Target, bacterial ribosome-binding factor A: MGMTQAEALAERLKQEAKRLYAPVLIRVSLEAYPNDDGADIYIYAPKKFSDMLLSKLKIAREQFLKTAKVDKDKLRIFMEDAENMSPELKERLMAEQPKE

Starting design, an 89-residue minibinder: MSEKEKETKEELKDFAEFVVEEIEANGLTQRQVSRIISLFAESNEDVKDSYYSRFASKFKDVVESYFKNKQSLDELLAAFKEVIEKLFN

The site on the target combined a loop carrying Tyr21, Ala22 and Pro23 with a helical surface carrying Lys48, Phe49, Met52 and Lys56. The binder lay across both, mainly through its second helix, with help from its first helix and the loop between them. All structures were computed, as was every judgment of whether a mutation strengthened, weakened or preserved binding. The starting design served as the first reference.

## Design 1

Given L39W and E42Y, the model expected greatly diminished binding. In the binder's second helix, Leu39 had packed against the target's Tyr21, Phe49, Met52 and Lys56, while Glu42 touched Met52 and formed a salt bridge with Lys56. The variant had no reliable pose, so crowding by the rings and loss of the charge pair were only possible explanations.

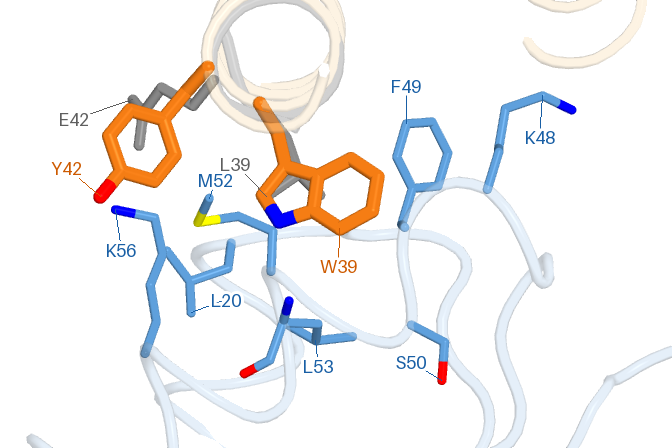
L39W and E42Y laid onto the earlier pose near target Phe49, Met52 and Lys56, with old side chains gray, new ones orange and target residues blue. Here and below, any dashes link polar atoms that lie close in one sampled model; the text goes by what most predictions agree on, which may be fewer bonds.

## Design 2

Of the reference and the N26F, E42K variant, the reference was the better predicted binder. Phe26, in the first helix, touched target Pro23 as asparagine had, and binder Glu22 gained a hydrogen bond to target Tyr21. Lys42 still met target Met52, but the salt bridge gave way to a positive charge near target Lys56, a plausible cost.

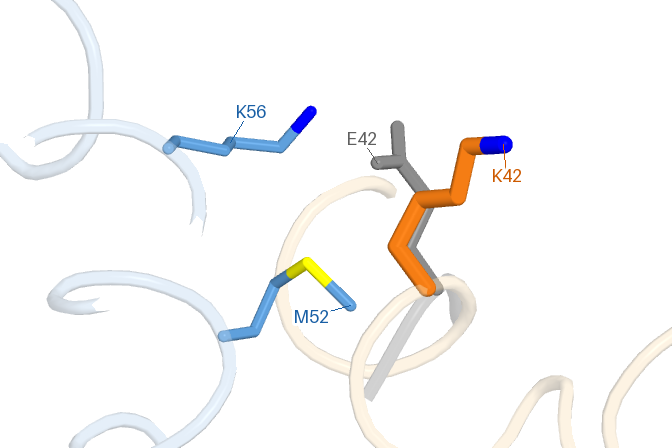
E42K beside target Met52 and Lys56.

## Design 3

L28M, Q32D and L39I were flagged as probably binding far more loosely than the reference. The binder's Leu28 had rested on target Pro23, its Gln32 on target Ala22, and its Leu39 in the middle of the site. The model could not place the variant with confidence, and no single mutation could be blamed.

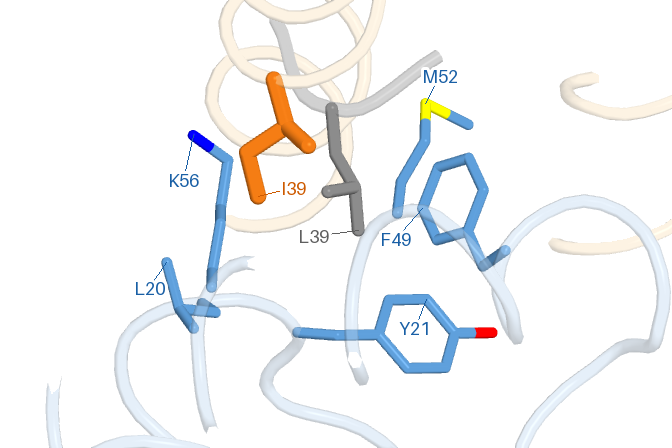
L39I among target Tyr21, Phe49, Met52 and Lys56.

## Design 4

Per the model, N26M with R35D probably lowered affinity. Met26 kept the contact with target Pro23. In the second helix, Arg35 had packed against target Arg19 despite their like charges, whereas Asp35 only grazed the target's Arg19 and Leu20. Reversing the charge produced no salt bridge, perhaps because aspartate was too short.

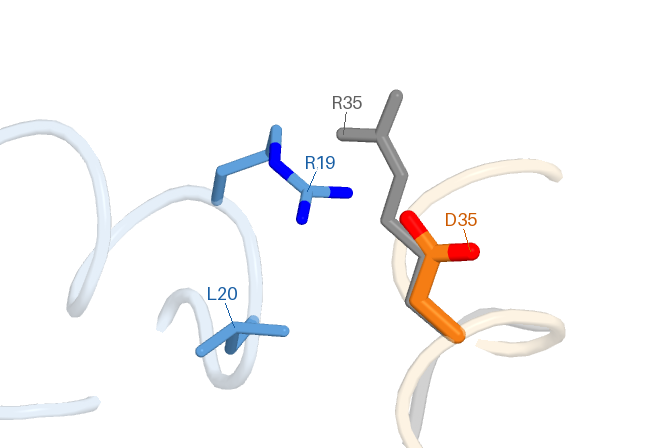
R35D near target Arg19 and Leu20.

## Design 5

With Q32I and E42Y, binding was expected to fall sharply. These mutations replaced the binder's glutamine on target Ala22 and the glutamate paired with target Lys56. No dependable pose emerged. E42Y was shared with design 1, which cast suspicion on it without isolating it.

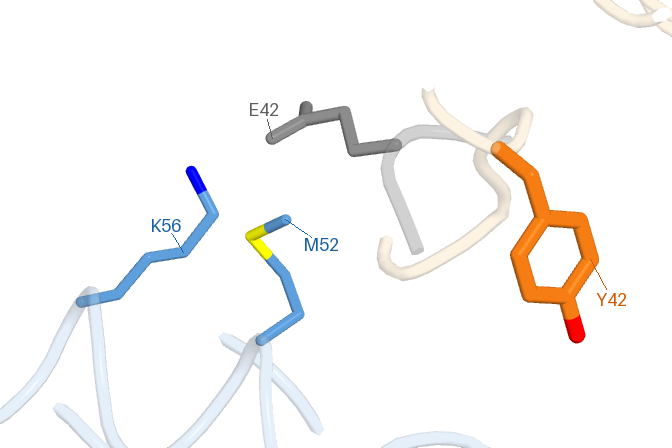
E42Y laid onto the earlier pose beside target Met52 and Lys56.

## Design 6

Between the reference and the R35N variant, the model preferred the variant. Arg35 had held a positive charge close to target Arg19, while the neutral Asn35 formed a hydrogen bond to that residue's backbone. Relief from repulsion and the new bond probably both helped. An amide can also donate a hydrogen bond, unlike the charged aspartate tried earlier. This design became the reference.

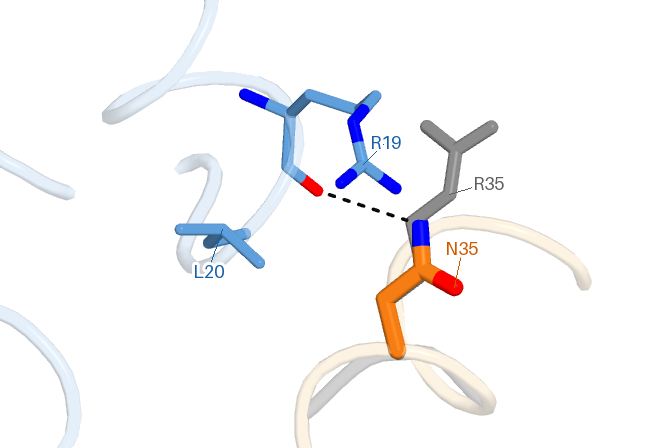
R35N near target Arg19 and Leu20.

## Design 7

I36M, L39M and S43M were marked as probably much weaker in binding. Along the binder's second helix, Ile36 had packed on the target's Tyr21 and Pro23, Leu39 had filled the center, and Ser43 had skimmed the target's Lys48, Phe49 and Met52. Flexible methionines may have fitted less well, but there was no trustworthy pose to show it.

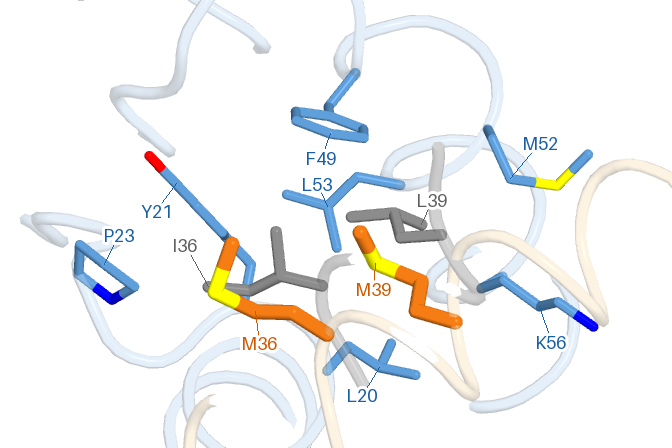
L39M and I36M near target Tyr21, Pro23, Phe49 and Met52.

## Design 8

According to the model, D46Q probably left affinity about the same. This binder loop position made no lasting contact with the target as either aspartate or glutamine, which fitted the outcome. The mutation was not kept.

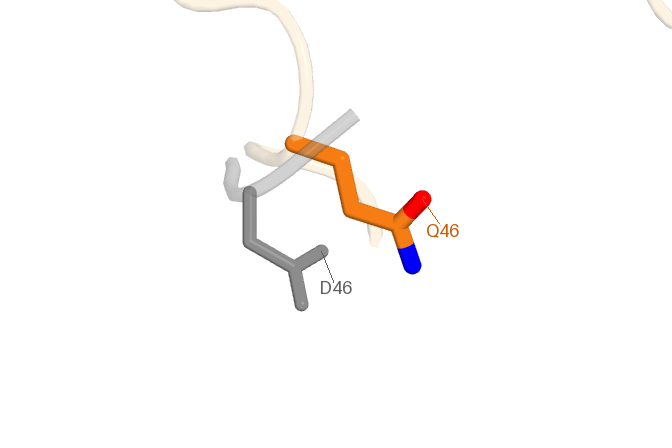
D46Q, with no target residue close enough to be drawn.

## Design 9

Given E42K alone, the model expected diminished binding. Lys42 stayed against target Met52 but could not pair with target Lys56, and binder Phe40 lost its contact with target Lys48. The result pointed to the value of a negative charge here and suggested that E42K had contributed to the decline in design 2.

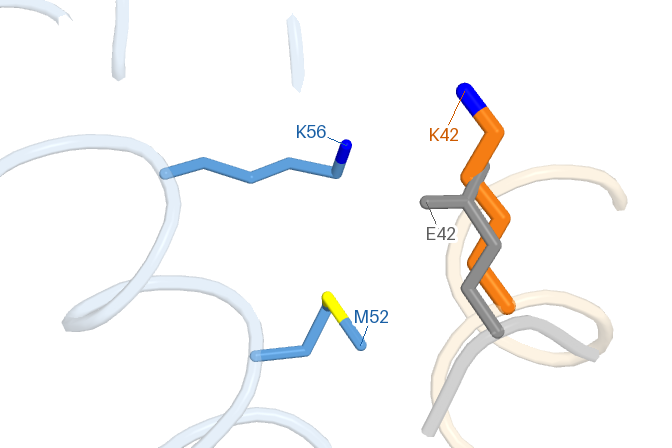
E42K next to target Met52 and Lys56.

## Design 10

Against the variant with E5D, F18I and F40M, the reference was by far the better predicted binder. Binder position 5 stayed clear of the target, and Met40 touched target Phe49 as Phe40 had. The main change was in the first helix, where Phe18 had packed on the target's Tyr21, Pro46 and Phe49, but Ile18 met only Lys48. Leaving that hydrophobic patch may have been costly.

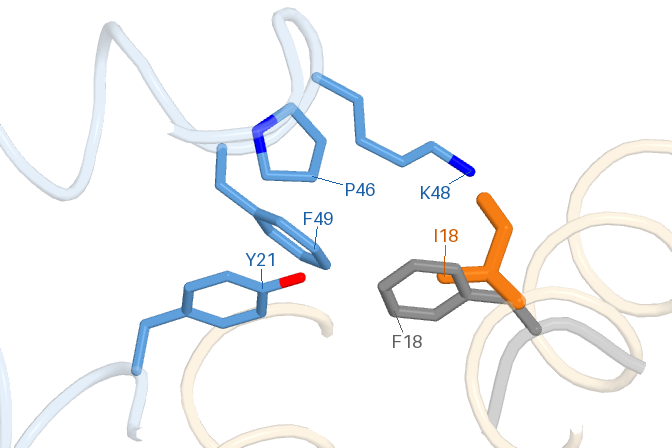
F18I near target Tyr21, Pro46, Lys48 and Phe49.

## Design 11

F18M, E42D and S43V were flagged as probably binding more tightly than the reference. Met18 gave up the target's Tyr21 and Pro46 but, unlike isoleucine, stayed on Phe49. Asp42 preserved both the packing on target Met52 and the salt bridge to target Lys56. Val43 packed on the target's Phe49 and Met52, which serine had only brushed, and binder Leu39 gained target Leu53. Fuller hydrophobic packing was a likely reason, though no mutation was tested alone. All three were carried into the new reference.

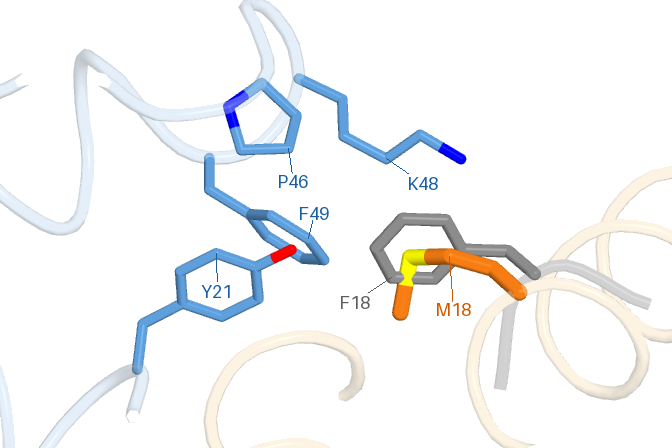
F18M near target Tyr21, Pro46, Lys48 and Phe49.

## Design 12

Per the model, I36M, F40W and D42K probably cut affinity severely. They changed the binder's isoleucine on the target's Tyr21 and Pro23, enlarged the ring on target Phe49, and reversed the charge facing target Lys56. The charge reversal had been unfavorable before, but without a credible pose the effects could not be separated.

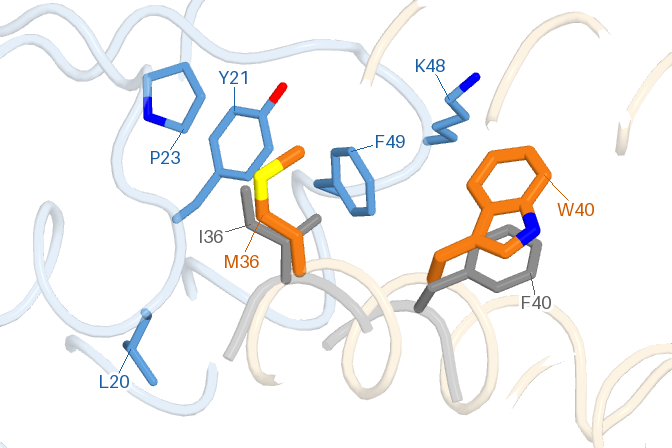
I36M and F40W near target Tyr21, Pro23, Lys48 and Phe49.

## Design 13

With N35L and L39M, the model expected much poorer binding. Leu35 lost the hydrogen bond to the backbone of target Arg19. Met39 kept the target's Met52 and Leu53 and picked up Leu20, but left Tyr21, Phe49 and Lys56.

The pose also shifted: binder Met18 moved from target Phe49 to Lys48, and the binder's Glu22 and Ile36 came off target Pro23. A new salt bridge from binder Glu21 to target Lys48 and a hydrogen bond from binder Glu22 to target Tyr21 apparently did not compensate.

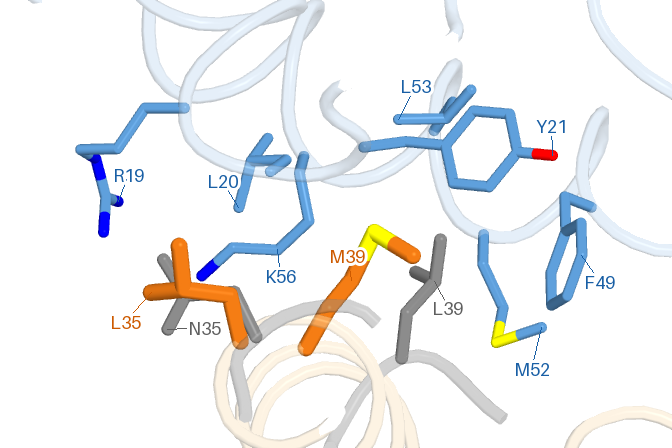
L39M and N35L near target Arg19, Leu20, Tyr21, Phe49 and Met52.

## Design 14

Of the reference and the N26F, F40M variant, the variant was the stronger predicted binder. Phe26 kept target Pro23 and also reached target Met94, while Met40 remained on target Phe49. Binder Glu22 gained packing and a hydrogen bond with target Tyr21, although binder Leu39 lost target Lys56. Wider coverage around the target's loop may explain the gain. Each mutation had appeared in a design that scored below its reference, so context evidently mattered. This design became the reference.

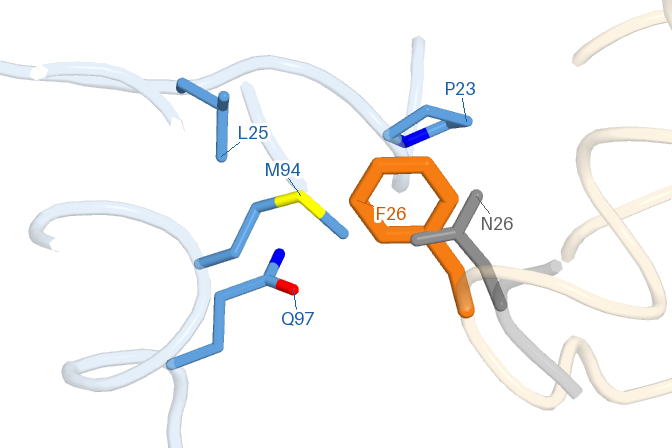
N26F near target Pro23, Leu25, Met94 and Gln97.

## Design 15

E22M with M40R was flagged as probably far looser in binding. In the first helix, Glu22 had packed on the target's Tyr21 and Pro23 and hydrogen-bonded to Tyr21, a bond methionine is poorly suited to make. Arg40 put a charge where methionine had met the nonpolar target Phe49. Either could have mattered, but the variant's placement was too uncertain to tell.

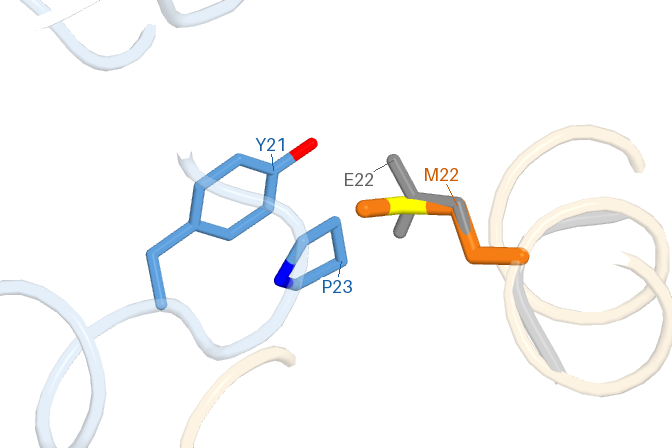
E22M laid onto the earlier pose beside target Tyr21 and Pro23.

## Design 16

By the model's estimate, A25D, N35W and I36Y probably lowered affinity a great deal. Binder Ala25 had lain at the fringe of target Met94, Asn35 had bonded to the backbone of target Arg19, and Ile36 had sat on the target's Tyr21 and Pro23. Neighboring aromatic rings may have crowded the target's loop, though no reliable pose was found.

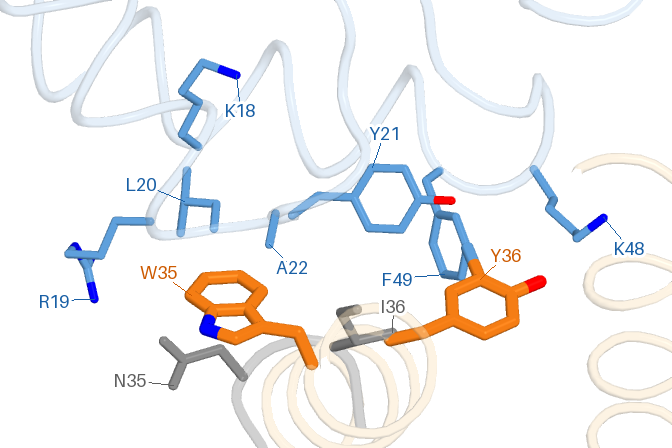
N35W and I36Y near target Arg19, Leu20, Tyr21 and Ala22.

## Design 17

Given L28V, N35Y and D42G, binding was expected to be greatly reduced. The mutations shortened the binder's side chain on target Pro23, replaced the amide bonded to target Arg19, and removed the partner of target Lys56. Glycine also tends to destabilize helices. The model settled on no pose, leaving the cause open.

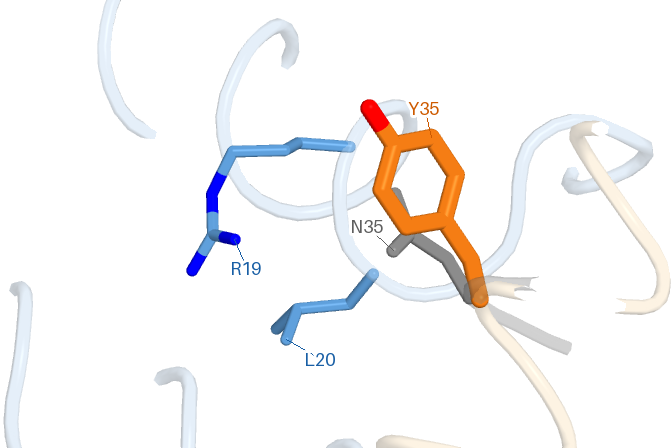
N35Y near target Arg19 and Leu20.

## Design 18

Between the reference and the D42N variant, the prediction favored the reference. Asparagine is about the size of aspartate but uncharged, and Asn42 lost the salt bridge to target Lys56 and only brushed target Met52. Together with E42K, this suggested that the position needed an acid and that merely avoiding a positive charge was insufficient.

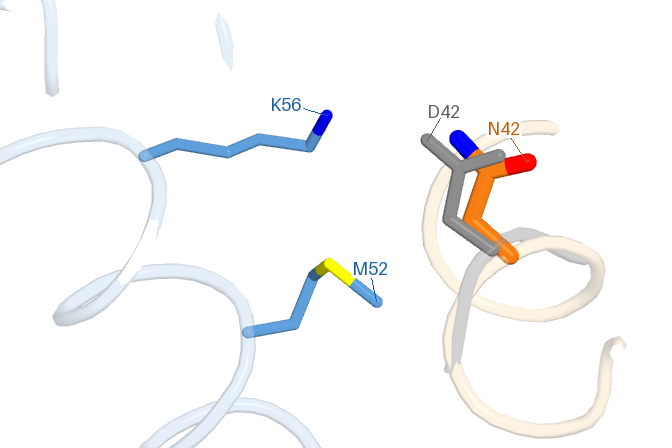
D42N beside target Met52 and Lys56.

## Design 19

M18L, F26L and V43Y were marked as probably binding much more weakly. Leu18 stayed on target Phe49, but Leu26 kept only target Pro23 and lost Met94, and Tyr43 kept only target Met52 and lost Phe49. Thinner packing at both ends of the site was a plausible cause.

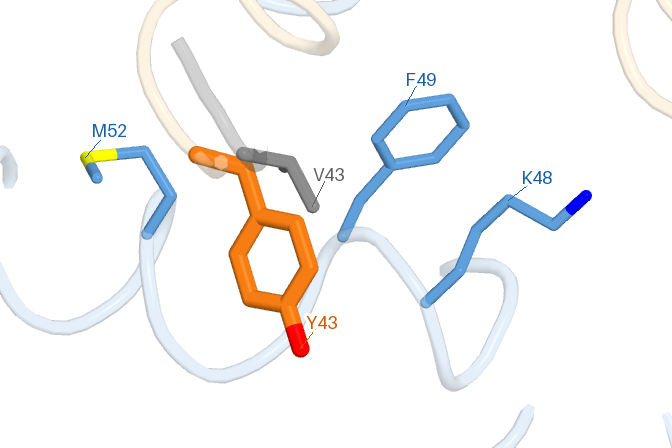
V43Y near target Lys48, Phe49 and Met52.

## The final design and what the target favored

Design 14 was the best overall. It carried F18M, N26F, R35N, F40M, E42D and S43V, had a confidently modelled interface, and was predicted to bind far better than the starting design.

Final sequence: MSEKEKETKEELKDFAEMVVEEIEAFGLTQRQVSNIISLMADVNEDVKDSYYSRFASKFKDVVESYFKNKQSLDELLAAFKEVIEKLFN

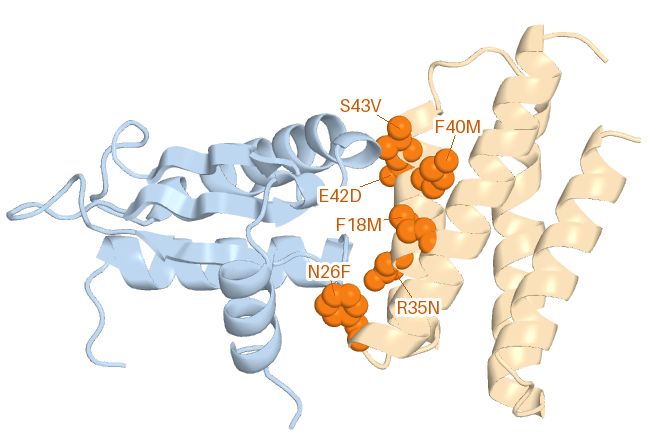
The final complex, with the target pale blue, the binder pale orange and the side chains that differ from the start as orange spheres.

The predictions favored hydrophobic cover for target Phe49, supplied by the binder's Phe15, Met18, Leu39, Met40 and Val43. Leu39 was central, also reaching the target's Tyr21, Met52 and Leu53. Around target Pro23, they favored the binder's Phe26, Leu28 and Ile36, with Phe26 extending to target Met94, Glu22 hydrogen-bonding to target Tyr21 and Gln32 resting on target Ala22. These preferences came from mutations made in combination, so each was tentative.

The clearest preferences were polar. Binder position 35 did best with a small neutral amide bonded to the backbone of target Arg19, and position 42 with an acid, glutamate or aspartate, paired with target Lys56. The predictions argued against positive charge at either position and against neutralizing position 42. Less directly, they disfavored replacing the binder's Ile36 or Leu39, or putting tryptophan or tyrosine along the contact face of its second helix, since every design that did so was predicted to bind far more weakly.